Student: The target is a helix-turn-helix transcriptional regulator from Aerococcus, possibly just one domain of it: MDHLSNLISMNKYYMIRLFSEAFSASPIDYLIKVRIDKTKQLLKATNFSISHVGKLVGFGSASYFSKMFKRLNGISPSQYRKEHSQDNKGNN

The starting antibody Fv, numbered sequentially along each chain, is: VH: EVQLVESGGGLVRPGRSLRLSCTVSGFTLSDYGMSWVRQAPGKGLEWISFIRSKEYGLTKEYAASVKGRFTISRDDSKNIAYLQMNSLKTEDTAVYYCTRVSLLLSIYFISFWADVWGQGTTVTVSS VL: DIQMTQSPSSLSASVGDRVTITCRTSQDTSRGLAWYQQKPGKAPKLLIFDASKLHTGVPSRFSGSGSGTVFTLTISSLQPEDFAAYYCQQDYDFPFTFGQGTRLEIK

Tutor: All structures and binding effects here are computed, not measured.

Student: What happens with VH L105I+F112Y, both in CDR-H3?

Tutor: VH Leu105 rests against the target's Ile32, Lys33 and Leu72, and VH Phe112 against its Arg71. The pair is predicted to be helpful and becomes the incumbent. Ile105 keeps the same partners, while Tyr112 adds a hydrogen bond to the Arg71 backbone, although VH Tyr56 loses touch with target Asn73. The new bond may explain the gain, but neither mutation is tested alone.

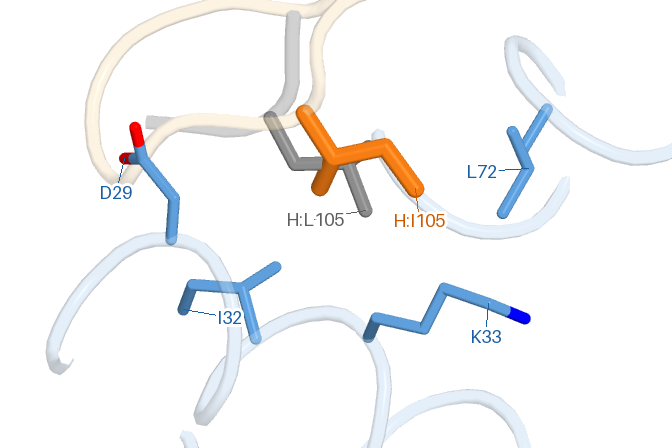
VH L105I near target Asp29, Ile32, Lys33 and Leu72, with the old side chain gray, the new one orange and target residues blue. Throughout, dashed lines are the polar contacts of just the one model drawn; a bond that most other predictions lack is treated as absent in the text.

Student: And VH Y112L, replacing the tyrosine that now touches and hydrogen-bonds to target Arg71?

Tutor: That is inferior by the score, with no reliable pose. Leucine lacks both the flat ring and the hydroxyl, which probably matter beside this arginine.

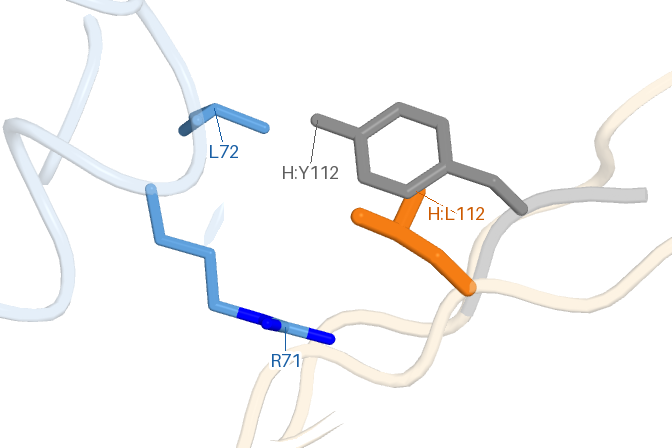
VH Y112L beside target Arg71 and Leu72.

Student: How does VH T59L + VL Y92W fare?

Tutor: VH Thr59, in CDR-H2, hydrogen-bonds to the backbone of target Asn73 and touches Gly74. The backbone of VL Tyr92, in CDR-L3, bonds to target Arg71. The predicted loss is large, and the binder cannot be placed with confidence. Losing threonine's hydroxyl or fitting in tryptophan's bulk could be responsible.

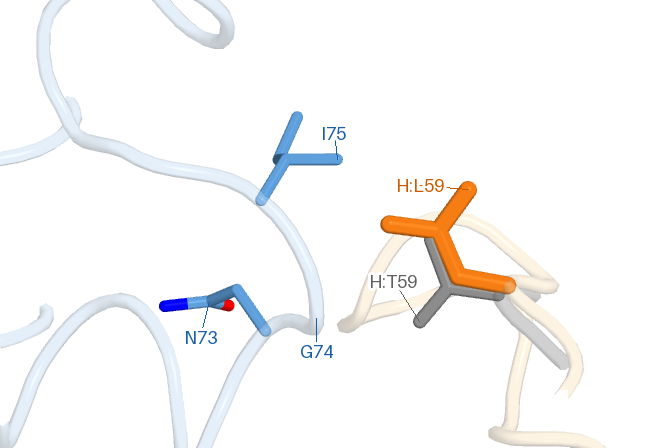
VH T59L, laid onto the earlier pose, near target Asn73, Gly74 and Ile75.

Student: What about VH R52H?

Tutor: VH Arg52, in CDR-H2, hydrogen-bonds to the backbone of target Arg71 and Leu72 and lies against Asn73. Histidine is strongly disfavored by the calculation and yields no dependable pose. It is probably too short to reach those backbone carbonyls at the end of a helix.

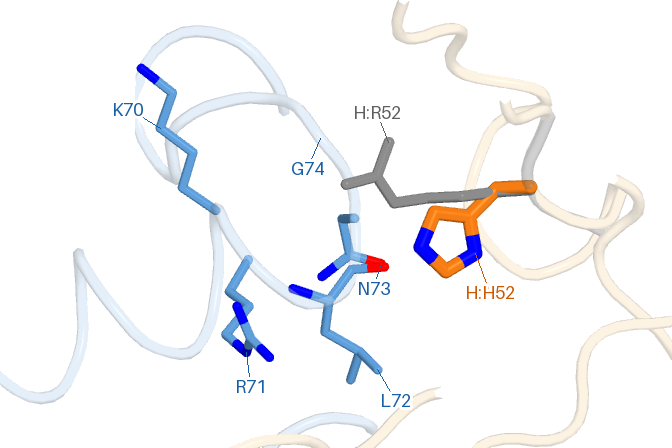
VH R52H, superimposed on the earlier pose, beside target Arg71, Leu72 and Asn73.

Student: In VH F109Y+Y112V, both original rings lie against target Arg71. What follows?

Tutor: The pair is predicted to weaken binding greatly, leaving the pose uncertain. Removing Tyr112 is the likelier cause, given the leucine result, but Tyr109 may contribute.

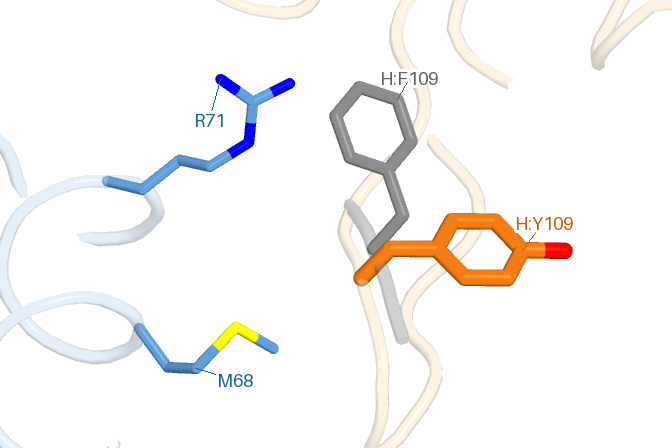
VH F109Y, placed on the earlier pose, near target Met68 and Arg71.

Student: And VH S106P + VL Y92R?

Tutor: VH Ser106 only grazes target Asp29, Ile32 and Met68, while VL Tyr92 has its backbone bond to Arg71. The combination is predicted to be harmful, and no trustworthy pose emerges. Proline might distort CDR-H3, or the new arginine might repel target Arg71.

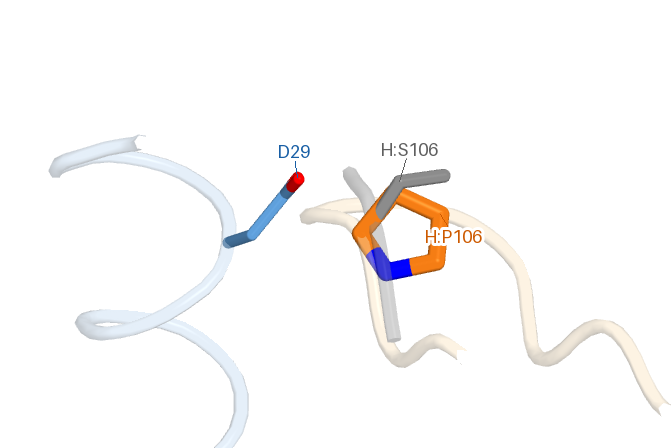
VH S106P, laid onto the earlier pose, near target Asp29.

Student: What does VH I110V do?

Tutor: VH Ile110 nestles against target Met68, Arg71 and Leu72, with its backbone hydrogen-bonded to Arg71. Valine is superior by the score and is carried forward. The contacts stay the same, so they don't explain why; perhaps the smaller side chain fits more comfortably.

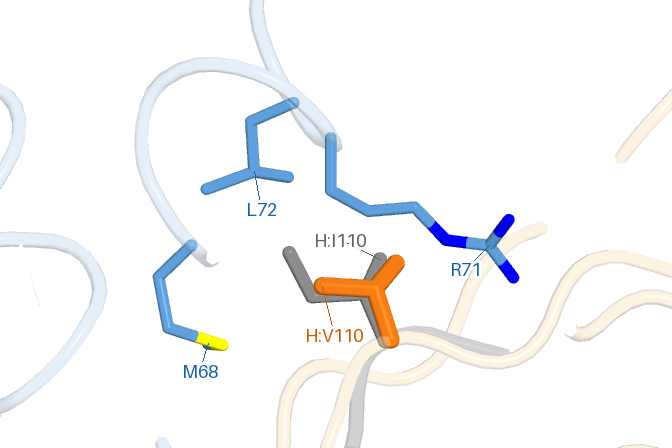
VH I110V against target Met68, Arg71 and Leu72.

Student: How about VH E55R+G57L, in CDR-H2?

Tutor: VH Glu55 forms a salt bridge with target Lys33 and a backbone hydrogen bond to Lys40, but sits near the similarly charged Asp37. VH Gly57 has no lasting contact. The pair brings a predicted gain and joins the incumbent. Arg55 forms a salt bridge with Asp37, leans on Lys33 and keeps the Lys40 bond. Leu57 reaches target Asn73, Ile75 and Tyr80. VH Tyr56 also regains Asn73, and VH Ile105 now touches target Asp29 and bonds to it through its own backbone. Relieved repulsion and extra packing could both help.

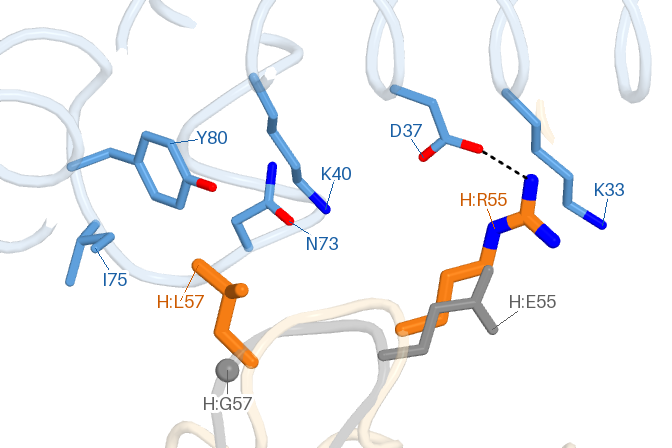
VH E55R+G57L among target Lys33, Asp37, Lys40, Asn73, Ile75 and Tyr80.

Student: VH Leu57 now touches target Asn73, Ile75 and Tyr80, and VH Phe109 touches Arg71. What of VH L57Q+F109W?

Tutor: It is predicted to be harmless but no better, so the incumbent stays. Gln57 loses Ile75, while Trp109 spreads onto target Lys67 and Met68. Elsewhere, VH Thr59 picks up target Gly74 and VH Leu104 picks up Asp29, but VH Ile107 loses its backbone bond to Tyr64. Gains and losses may cancel.

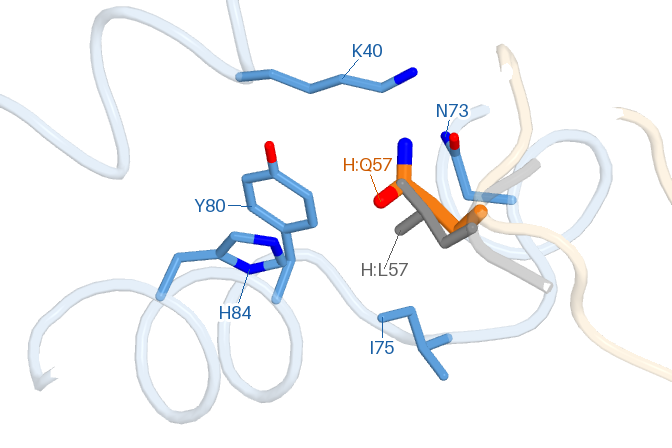
VH L57Q near target Asn73, Ile75 and Tyr80.

Student: What if VH Y112E puts an acid where the tyrosine meets target Arg71?

Tutor: The calculation disfavors it heavily and finds no convincing pose. Although glutamate could pair with arginine, this site seems to prefer a ring to a complementary charge.

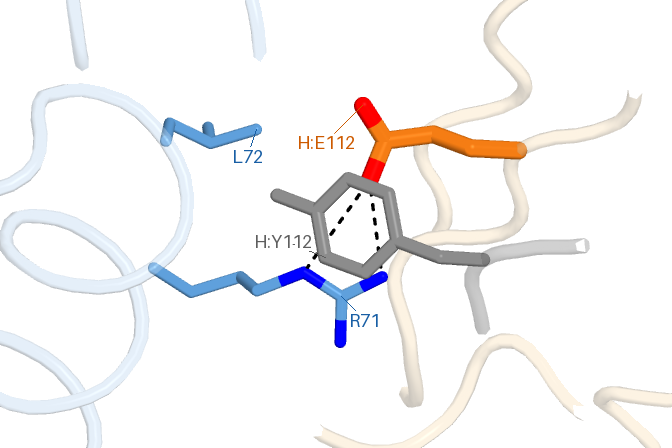
VH Y112E beside target Arg71 and Leu72.

Student: And VH R52N, at the arginine holding the backbone of target Arg71 and Leu72?

Tutor: A large loss is predicted, with an unresolved pose. Asparagine can donate hydrogen bonds, but presumably lacks the reach and charge needed.

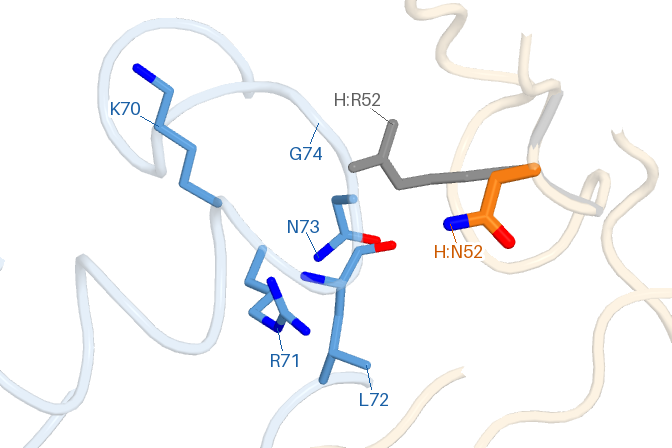
VH R52N, superimposed on the earlier pose, near target Arg71, Leu72 and Asn73.

Student: What about VH R52K + VL F96N?

Tutor: VH Arg52 makes those same backbone bonds, and VL Phe96 just brushes target Arg71. The variant is far inferior by the score and has no reliable placement. Lysine keeps the charge but not arginine's forked hydrogen-bond donors, which may be decisive, though losing the VL ring could also hurt.

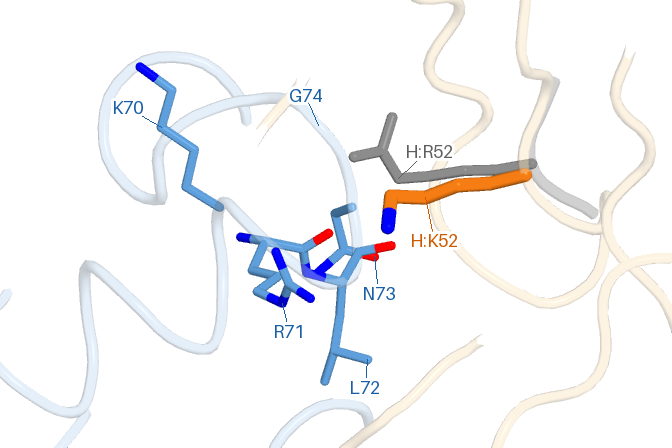
VH R52K, placed on the earlier pose, near target Arg71, Leu72 and Asn73.

Student: How does VH L57F+I105Q turn out?

Tutor: VH Leu57 covers target Asn73, Ile75 and Tyr80, while VH Ile105 sits among Asp29, Ile32, Lys33, Met68 and Leu72. The pair is predicted to be very harmful, and the pose is uncertain. Glutamine may suit that largely hydrophobic patch poorly, or phenylalanine may crowd its site.

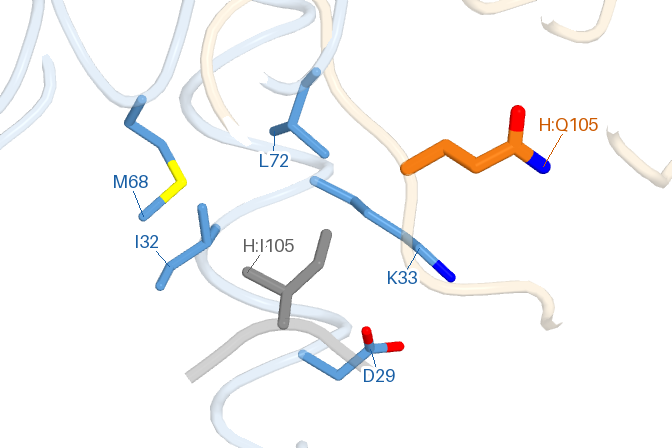
VH I105Q, laid onto the earlier pose, among target Asp29, Ile32, Lys33, Met68 and Leu72.

Student: And VH Y108L+V110T?

Tutor: VH Tyr108 skims target Tyr64, and VH Val110 lies against Met68, Arg71 and Leu72. Binding is predicted to weaken sharply, with no dependable pose. Threonine has valine's shape but may bury a hydroxyl among nonpolar neighbors; Tyr108 might also support the loop.

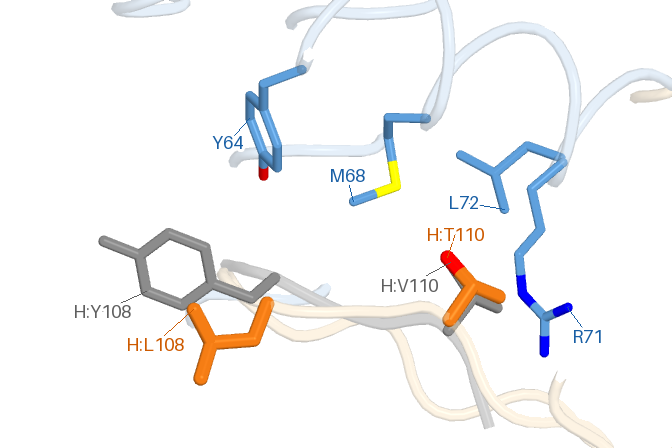
VH Y108L+V110T, superimposed on the earlier pose, near target Tyr64, Met68, Arg71 and Leu72.

Student: What comes of VH L57N+S106R?

Tutor: VH Leu57 contacts target Asn73, Ile75 and Tyr80, and VH Ser106 now grazes Ile28, Ile32, Tyr64 and Met68. The result is a predicted loss. Asn57 retains only Tyr80 and Arg106 still makes just glancing contact, though VH Thr59 gains target Gly74. Reduced packing at VH 57 is a plausible cause, but it isn't isolated.

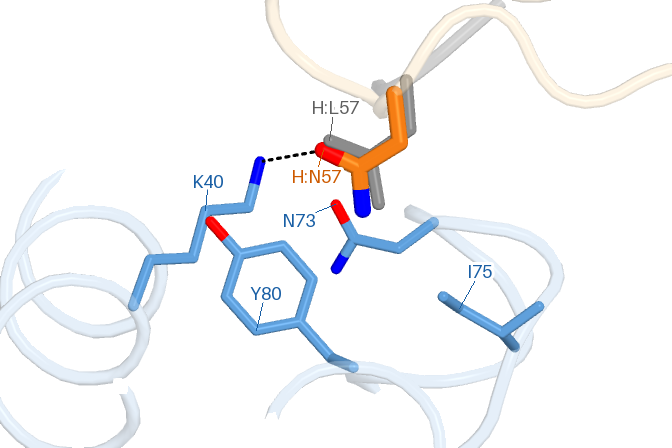
VH L57N near target Lys40, Asn73, Ile75 and Tyr80.

Student: Which design is best overall?

Tutor: The incumbent with VH E55R+G57L+L105I+I110V+F112Y and an unchanged VL. It is far superior to the start by the score, with moderate confidence in its predicted interface.

Its sequence is: VH: EVQLVESGGGLVRPGRSLRLSCTVSGFTLSDYGMSWVRQAPGKGLEWISFIRSKRYLLTKEYAASVKGRFTISRDDSKNIAYLQMNSLKTEDTAVYYCTRVSLLISIYFVSYWADVWGQGTTVTVSS VL: DIQMTQSPSSLSASVGDRVTITCRTSQDTSRGLAWYQQKPGKAPKLLIFDASKLHTGVPSRFSGSGSGTVFTLTISSLQPEDFAAYYCQQDYDFPFTFGQGTRLEIK

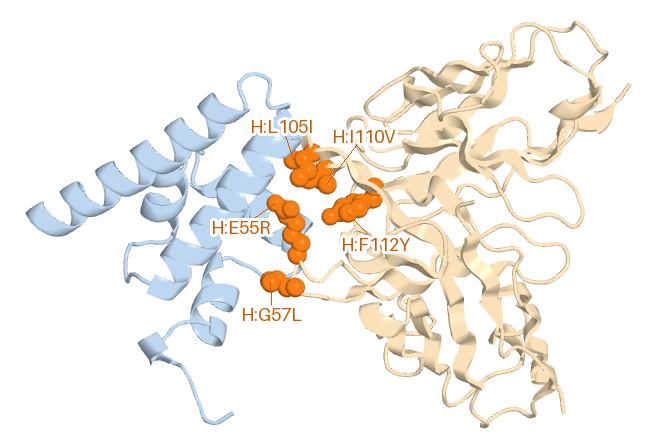
The final complex, with the target pale blue, the binder pale orange and the side chains that differ from the start as orange spheres.

Student: So what does this target want from a binder?

Tutor: The predictions favor surrounding target Arg71 and Leu72. VH Arg52 and Tyr112 hydrogen-bond to the backbone there, VH Phe109 lies against Arg71, and VL Asp91 forms a salt bridge with it. They also favor compact, branched hydrophobic side chains at VH 105 and 110, against target Ile32, Met68 and Leu72. Arginine at VH 55, facing target Asp37, is favored together with leucine at VH 57, on Ile75 and Tyr80.

The clearest things to avoid are replacing VH Arg52 and removing the ring at VH 112. The predictions also caution against polar residues at VH 105 and 110 and changes to VH Thr59 or VL Tyr92, though that evidence comes only from paired mutations.